# Ferredoxin: a nanobody against the Ile29–Ala31 loop and the Phe86 tail

The target is ferredoxin, a small iron–sulfur protein that carries electrons, and the site is chemically mixed. Greasy residues (Ile29, Ile30, Ala31, Val39, Val85 and the terminal Phe86) lie among acids (Glu24, Glu25, Asp34, Glu43, Glu60 and Glu64), with Lys41 as a nearby positive charge. A binder has to cover the greasy surface, yet still give the charges and exposed backbone suitable partners.

Target sequence: MAKVKSEDKEIEVKDGDFIKDACEEIGVIIACADGTCGVCKVEVEEGMENLNEINEAEKEMGCEGNERLGCQCKIKKGEIKINPVF

The binder is a nanobody of 124 residues, numbered sequentially along the chain.

Starting design: EVQLVESGGGLVRAGGSLRLSCAASLRPSPSIDIIWGWFRQDPGKEREFVAAIDAETGRSSYPDSVKGRFTISKDNARNAVYLQMNNLKPEDTAVYYCAVILRSRRTKPQEIYWGQGTQVTVSS

Backbone model:
């Protein structure tokens, strides 16, 4: 089991699964079904290497540096720590 | 229920500017987070994110397609959000929708309310 963490929550996620449900529990806004909106943007403070590679949709949404879209990320293993942008 | 009223759409030539406005009938509360958004939809396409702003912090986000050309802003006193659109291109032609996203700290259900939309047409 992998973990998605915030300042005050830790959510278990199966290795290889999308993290969007965990992000929503942490307070990330999930407004669109297909992951093409910037409101689900998160900052990955720790564990970026445990996520899938940034995709074109994320780049088009302006993700830079440690920014990812919470609806587009899969966690391969281990742990990540995120902070919602909104 | 939250009602949203959009205005400011119209026809403009490429390179021109428009400013969209949206006012909401909402009652601010310390236990409710407010995120304003603008979305657009071209015929035959999925609704596309254009901009969002956090009513409390003022933090905003834009896709690359509009970054640098569009500016979202808010007026908390009027429960309103605006979209300044500069250097408009024909591909910006769409129906633009105002959205407000309410997030309660206690329950986590997000509530999203949509306006009826305002047409923006950019001619070559």
């Amino acid at each position: 089991m992998a973990k998605v963490k915030s300042e005050d929550k830790e959510i278990e996620v199966k290795d290889g699964d999308f993290i969007k449900d965990a992000c929503e529990e942490i307070g990330v806004i999930i407004a669109c079904a297909d992951g093409t909106c910037g409101v689900c943007k998160v900052e990955v403070e720790e564990g970026m290497e445990n996520l899938n590679e940034i995709n074109e949709a994320e780049k088009e949404m302006g993700c830079e540096g440690n920014e990812r879209l919470g609806c587009q990320c899969k966690i391969k293993k281990g742990e990540i720590k995120i902070n919602p942008v909104f | 229920e939250v009602q949203l009223v959009e205005s400011g759409g119209g026809l403009v030539r490429a390179g021109g500017s428009l400013r969209l406005s949206c006012a909401a009938s909402l009652r601010p509360s310390p236990s409710i987070d407010i995120i304003w958004g603008w979305f657009r939809q071209d015929p035959g396409k999925e609704r596309e994110f254009v901009a969002a702003i956090d009513a409390e912090t003022g933090r905003s986000s834009y896709p690359d397609s509009v970054k640098g050309r569009f500016t979202i802003s808010k007026d908390n006193a009027r429960n309103a959000v605006y979209l300044q659109m500069n250097n408009l291109k024909p591909e910006d032609t769409a129906v633009y929708y105002c959205a407000v996203i309410l997030r309660s700290r206690r329950t986590k259900p997000q509530e999203i309310y949509w306006g009826q939309g305002t047409q923006v047409t950019v001619s070559s």

In the starting model, binder CDR3 lay along the target's Gly27–Ala31 loop, with Ile101, Arg103 and Gln110 all against Ile29. Binder CDR2 covered Phe86, where Arg59 formed a salt bridge with Glu43 and Ser61 a hydrogen bond with Lys41. Framework residues Phe39 and Phe49 sat against Cys37. Nobody has measured binding for any of these designs: the structures and the outcomes are both computed predictions.

## CDR3 along the Gly27–Ala31 loop

The first variant combined I53V in CDR2 with I101T and R103Q in CDR3. The modelled interface deteriorated, and the starting design remained the current lead. Ile101 had rested on Ile29, while Arg103 touched Ile29 and hydrogen-bonded to the backbone of Gly27 and Phe86; Ile53 only grazed Phe86. The variant's placement was too uncertain to read new contacts. Threonine is smaller and more polar than isoleucine, so it probably suited Ile29 less well, though the three changes cannot be separated.

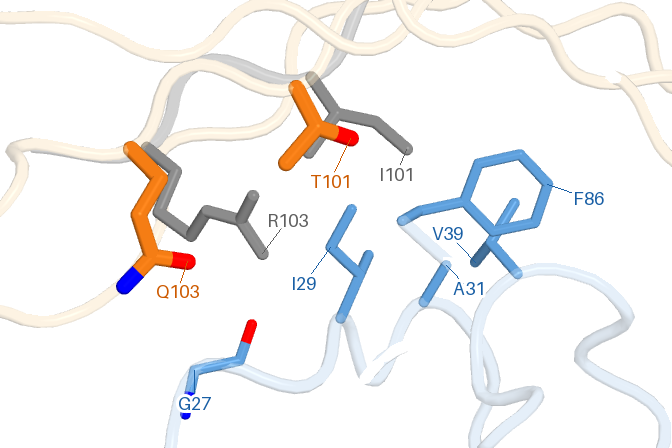
Close-up of R103Q and I101T near target residues Gly27, Ile29, Ala31, Val39 and Phe86, with the old side chains in gray, the new ones in orange and the target in blue. These views use one predicted model apiece and draw its polar contacts as dashes; the text counts only contacts that most of the models share.

The next variant carried S60T in CDR2 and K108N and Q110Y in CDR3. The modelled interaction got stronger, and all three changes were carried forward. Gln110 had touched Ile29 and hydrogen-bonded to the backbone of Val28. Tyr110 reached Glu24, Ile29 and Ile30, with hydrogen bonds to Glu24 and to the backbone of Ile30. Asn108 settled against Gly27, where Lys108 had only brushed Glu24 and Glu25, and residue 60 still just grazed Phe86. The broad aromatic ring of tyrosine probably helped to cover the isoleucines.

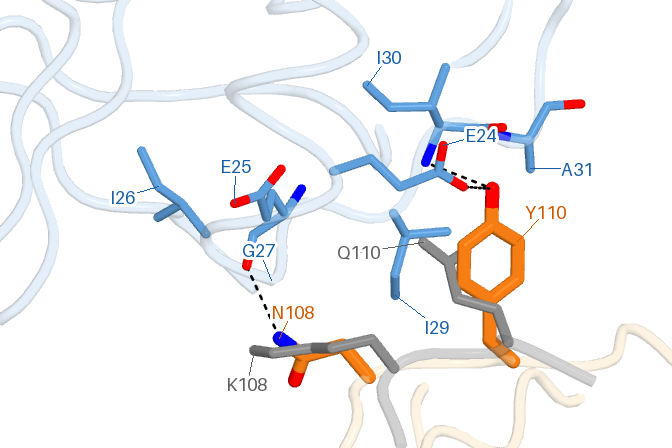
Close-up of Q110Y and K108N near target residues Glu24, Glu25, Ile26, Gly27, Ile29, Ile30 and Ala31.

## CDR2 around Lys41 and Phe86

T60I, S61R and N108T were then tried together. The modelled interface deteriorated, so the current lead stood. Ser61 had hydrogen-bonded to Lys41; Arg61 still touched Phe86 but brought a second positive charge up to that lysine, a likely source of repulsion. Ile60 lost its slight contact with Phe86, and Thr108 held Gly27 less well than Asn108 had. Phe39 gained Ala31 and Glu46 gained Asp34, while Phe49 lost Cys37.

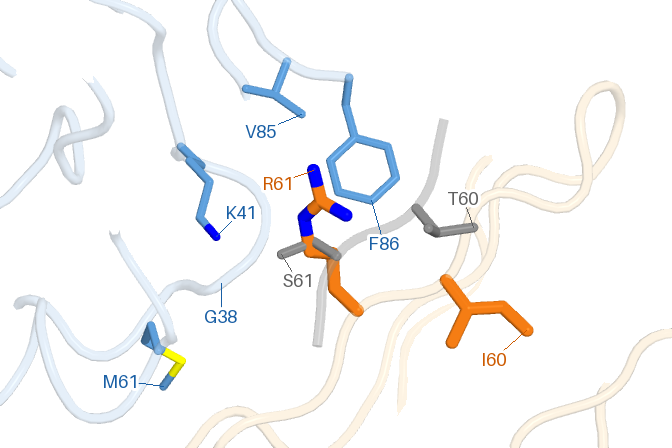
Close-up of S61R and T60I near target residues Gly38, Lys41, Met61, Val85 and Phe86.

A variant with D54N in CDR2 and Y110N in CDR3 followed. Its modelled interaction got much weaker, and neither change was kept. Tyr110's contacts with Glu24, Ile29 and Ile30 shrank to a light touch on Val28 and Ile29, and both of its hydrogen bonds vanished. Asn54 also met Phe86 less closely than Asp54 had, and Asn108 came away from Gly27. Asparagine is probably too small and polar to replace tyrosine over the isoleucines.

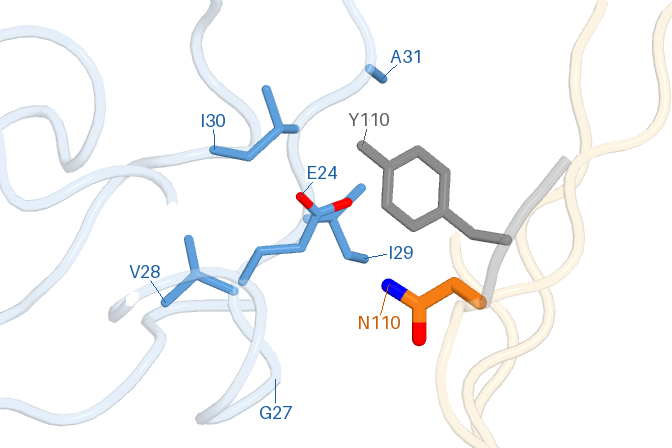
Close-up of Y110N near target residues Glu24, Gly27, Val28, Ile29, Ile30 and Ala31.

The next pair was I34V in CDR1 and A52W in CDR2. The modelled interface improved, and this variant became the current lead. Ala52 had touched only Phe86; Trp52 covered Phe86 and Val39 and hydrogen-bonded to the backbone of Cys37. Residue 34 met nothing on the target before or after. There were costs: Ile35 lost Ile29, Arg103 lost its hydrogen bond to the Phe86 backbone, and Asn108 lost Gly27. The larger aromatic surface at 52 plausibly outweighed them, although the pair was not split.

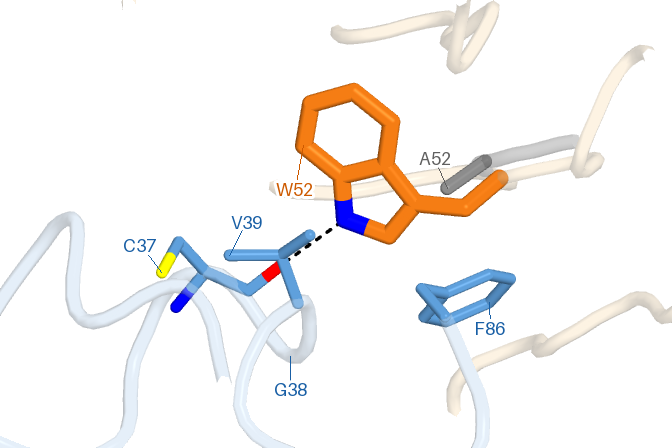
Close-up of A52W near target residues Cys37, Gly38, Val39 and Phe86.

## CDR2 and CDR3 changed together

R59V, S61G, R103Y and Y110W spanned both loops. The modelled interface deteriorated sharply, and the current lead was unchanged. Four working contacts had been altered at once: Arg59's salt bridge with Glu43, Ser61's hydrogen bond with Lys41, Arg103's with the Gly27 backbone and Tyr110's with the Ile30 backbone. No dependable arrangement emerged to show what replaced them. Glycine has no side chain to offer Lys41, which may have contributed.

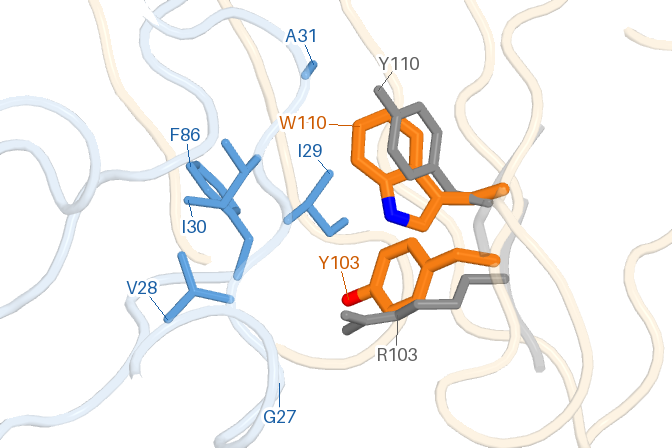
Close-up of Y110W and R103Y, laid onto the earlier design's pose, near target residues Gly27, Val28, Ile29, Ile30, Ala31 and Phe86.

W52N and I53W, neighbors in CDR2, made the next variant. The modelled interaction became far weaker, and Trp52 and Ile53 stayed. Asn52 still touched Val39 and Phe86 but lost the hydrogen bond to the Cys37 backbone, and Trp53 lost even the faint contact Ile53 had with Phe86. Arg59 also left Val85, and Lys67 lost the backbone of Gly62. Tyr110 regained Glu24 and Ile112 gained Ala31, evidently without compensating. Asparagine offers much less surface than tryptophan, a probable part of the loss.

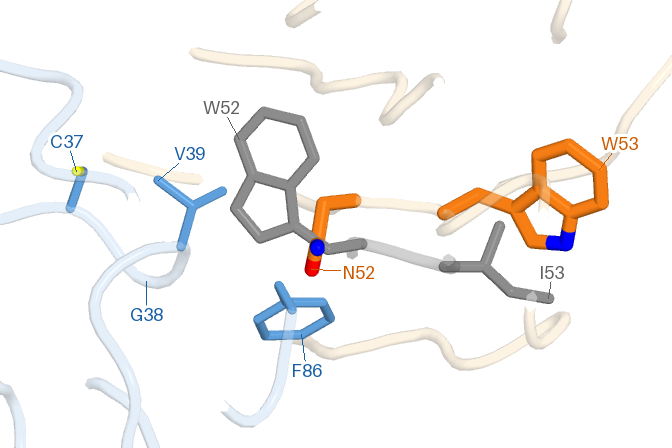
Close-up of W52N and I53W near target residues Cys37, Gly38, Val39 and Phe86.

Another variant joined T60N and S61H in CDR2 to R103S in CDR3. Here too the modelled interface was much worse, and nothing was adopted. Ser61 had bonded to Lys41 and lain against Phe86, while Arg103 had held Ile29 and the Gly27 backbone. The model gave no trustworthy position for the replacements. Serine is much shorter than arginine and probably could not span the same contacts at 103.

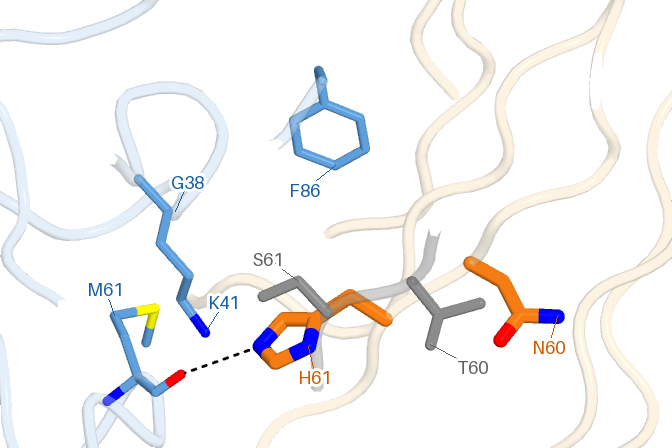
Close-up of S61H and T60N near target residues Gly38, Lys41, Met61 and Phe86.

D54F, T60M and N108D came next. The modelled interaction weakened greatly, leaving the lead in place. Phe54 kept the contact with Phe86 that Asp54 had made, but Met60 lost its slight one. Asn108 had hydrogen-bonded to the backbone of Glu24, and Asp108 touched nothing; a negative charge is likely to be unwelcome beside Glu24 and Glu25. Elsewhere, Arg59 lost its salt bridge with Glu43, Trp52 its bond to the Cys37 backbone, and Phe49 its contact with Gly38.

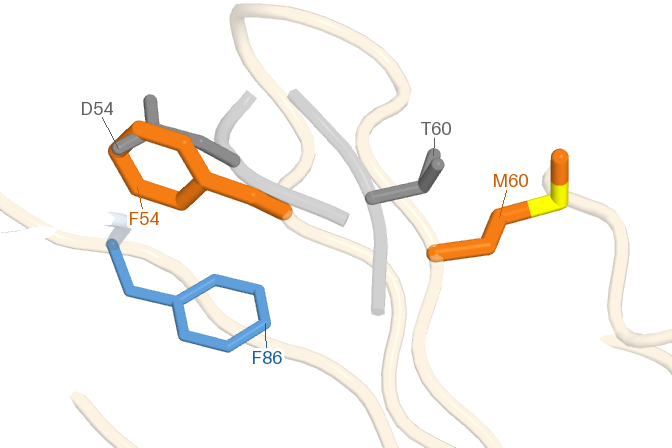
Close-up of D54F and T60M near target residue Phe86.

W52F, R59L and T60L in CDR2 were combined with R103P in CDR3. The modelled interface again deteriorated severely, and the lead held. Before the changes, Trp52 covered Val39 and Phe86, and Arg59 paired with Glu43 while touching Val85. The variant's own contacts could not be read with any confidence. Leucine carries no charge to pair with Glu43, one plausible loss among four changes.

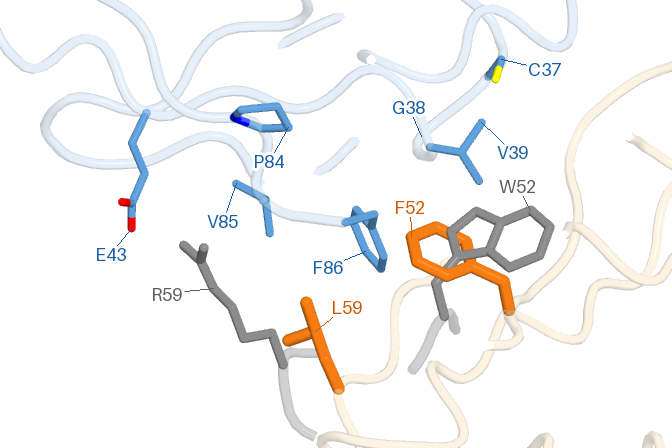
Close-up of W52F and R59L near target residues Cys37, Gly38, Val39, Glu43, Pro84, Val85 and Phe86.

## The loop edges and CDR1

P30S in CDR1, D54S and E56S in CDR2, and P109E in CDR3 formed the next variant. The modelled interface improved, and all four changes entered the current lead. Residues 30, 56 and 109 had no steady target contact before or after, and Ser54 touched Phe86 more lightly than Asp54 had. Arg103 regained its hydrogen bond to the Phe86 backbone, while Tyr110 lost Ala31. These modest shifts do not really explain the gain.

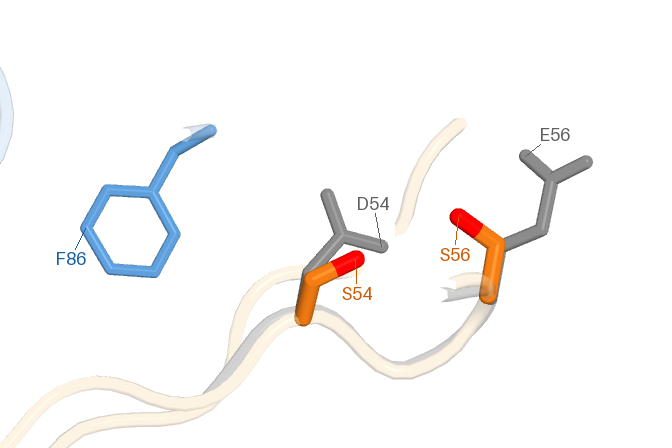
Close-up of D54S and E56S near target residue Phe86.

S54R, T60D and S61V in CDR2 were tried with I112T in CDR3. The modelled interaction was far weaker, and the lead kept its four original residues. Of these, Ser61 had done the most, through Lys41 and Phe86; Ser54 and Thr60 only skimmed Phe86, and Ile112 skimmed Ala31. The variant's placement was unreliable. Valine cannot hydrogen-bond to Lys41 through its side chain, which may be part of the reason.

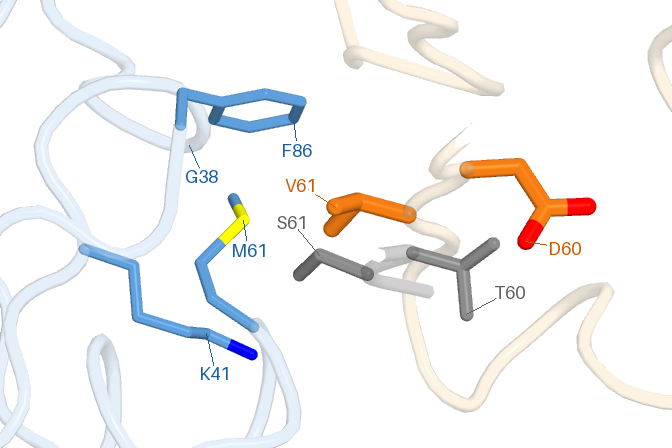
Close-up of S61V and T60D near target residues Gly38, Lys41, Met61 and Phe86.

I35R in CDR1, I53D and T60V in CDR2, and I112P in CDR3 were combined. The modelled interface deteriorated drastically, and none of the changes was retained. Ile35 had rested against Phe86, with the other three residues at the margins of the contact. Again, no credible pose showed where the new side chains went. A charged arginine probably fits poorly where isoleucine met a phenylalanine ring.

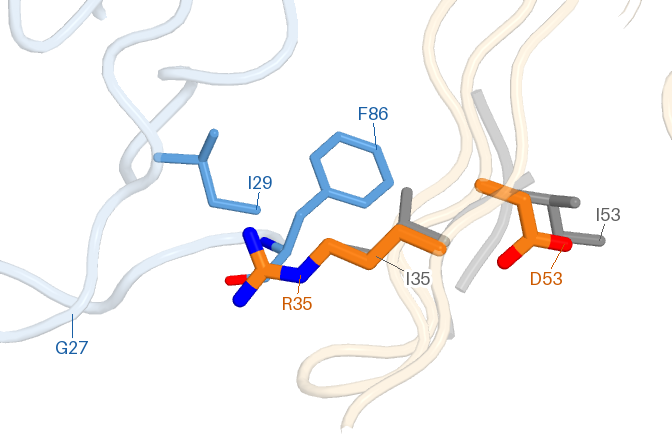
Close-up of I35R and I53D, laid onto the earlier design's pose, near target residues Gly27, Ile29 and Phe86.

## Anchor positions in CDR2 and CDR3

I35V, R103Y and Y110F made up another variant. The modelled interaction was essentially unchanged, so the current lead was kept. Val35 still touched Phe86. Tyr103 lost Arg103's hydrogen bonds to the backbone of Gly27 and Phe86 but lay against Gly27 and Ile29. Phe110 lost the bond to the Ile30 backbone yet covered Ile29, Ile30 and Ala31, while Phe49 lost Gly38. Added aromatic contact may have offset the missing hydrogen bonds.

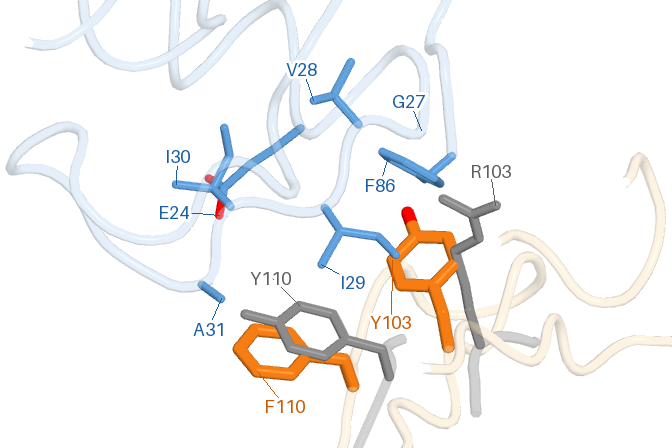
Close-up of R103Y and Y110F near target residues Glu24, Gly27, Val28, Ile29, Ile30, Ala31 and Phe86.

S61I in CDR2 was paired with N108R in CDR3. The modelled interface became much worse, and both changes were dropped. Ile61 kept Lys41 and Phe86 and added Val85, but lost the hydrogen bond to Lys41. Arg108 stayed on Gly27, as Asn108 had, and Ser54 moved closer to Phe86. Greasy contact probably could not replace a polar partner for the lysine, though Arg108 may share the blame.

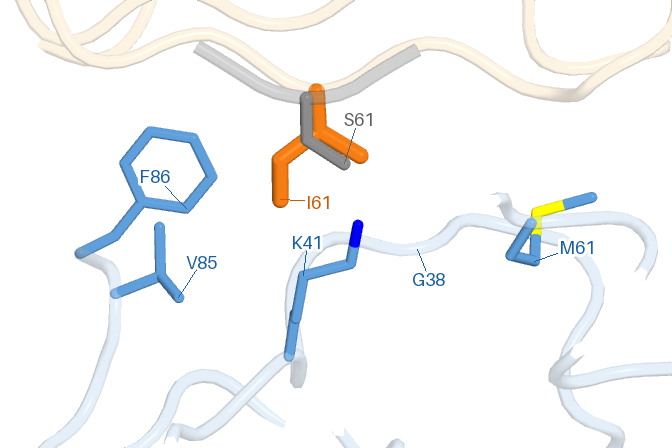
Close-up of S61I near target residues Gly38, Lys41, Met61, Val85 and Phe86.

W52A and T57S in CDR2 were joined by S104D and N108R in CDR3. The modelled interaction weakened markedly, and the lead was retained. Ala52 kept Phe86 but gave up Val39 and the Cys37 backbone. Arg108 held Gly27 and added a hydrogen bond to the Ile26 backbone, while Tyr110 regained one to Glu24. Residues 57 and 104 touched nothing before or after. Phe39 lost Cys37, and Lys67 lost the Gly62 backbone. Alanine's small size probably left the surface under residue 52 poorly covered.

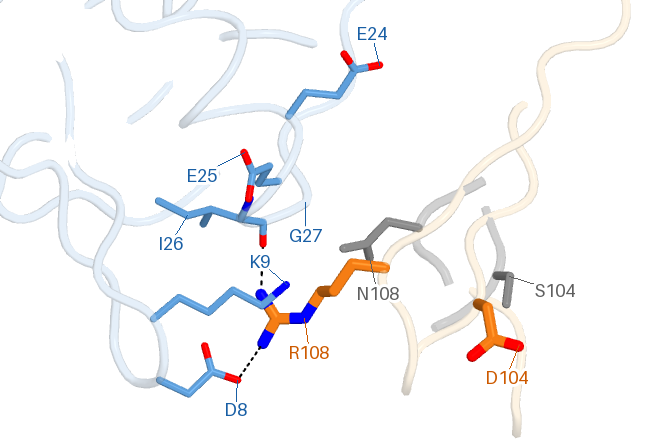
Close-up of N108R and S104D near target residues Asp8, Lys9, Glu24, Glu25, Ile26 and Gly27.

I53M, R59T and Y110G were tested together. The modelled interface deteriorated heavily, and the lead was not replaced. Thr59 gave up the salt bridge with Glu43 and the contact with Val85, meeting Phe86 instead. Gly110 lost everything Tyr110 had made with Ile29 and the Ile30 backbone, while Met53 grazed Phe86 much as Ile53 had. With no side chain, glycine probably left the isoleucine loop exposed.

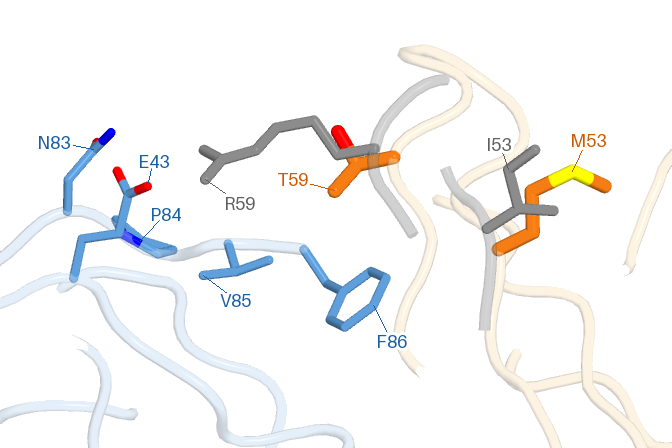
Close-up of R59T and I53M near target residues Glu43, Asn83, Pro84, Val85 and Phe86.

## The resulting design

The best design overall was therefore the lead set by P30S, D54S, E56S and P109E, on top of I34V, A52W, S60T, K108N and Q110Y. Its modelled interface was far better than the starting design's, and its predicted pose was a confident one.

Final design: EVQLVESGGGLVRAGGSLRLSCAASLRPSSSIDVIWGWFRQDPGKEREFVAWISASTGRTSYPDSVKGRFTISKDNARNAVYLQMNNLKPEDTAVYYCAVILRSRRTNEYEIYWGQGTQVTVSS

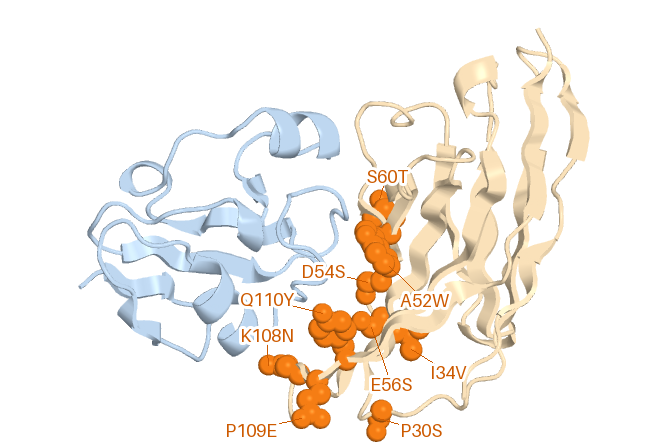
The whole final complex, with the target in pale blue, the binder in pale orange and the side chains that differ from the start as orange spheres.

## What this site wants from a binder

The predictions favor a large aromatic at binder position 110 over Ile29 and Ile30. Tyrosine served well and phenylalanine held level in a combined variant, while asparagine and glycine came with heavy losses. Tryptophan also appeared in a failed variant, but among four changes. At 52, tryptophan is favored over Val39, Phe86 and the Cys37 backbone; alanine, asparagine and phenylalanine all sat in much weaker combinations.

Next to Lys41, a small polar serine at 61 looks best, and every replacement tried there accompanied a loss, whether charged, greasy, bulky or absent. Arg59 is worth keeping for Glu43, since no uncharged substitute came through. Arg103 looks useful but not irreplaceable, as tyrosine was tolerated once. At 35, a greasy residue is the safer choice against Phe86. Asn108 is the favored residue near Gly27, and an acid there, close to Glu24 and Glu25, is best avoided.

Most changes were tested in groups, so these preferences are firmer for the pattern than for any single residue. The gain that came with the changes at 30, 54, 56 and 109 remains unexplained by contacts.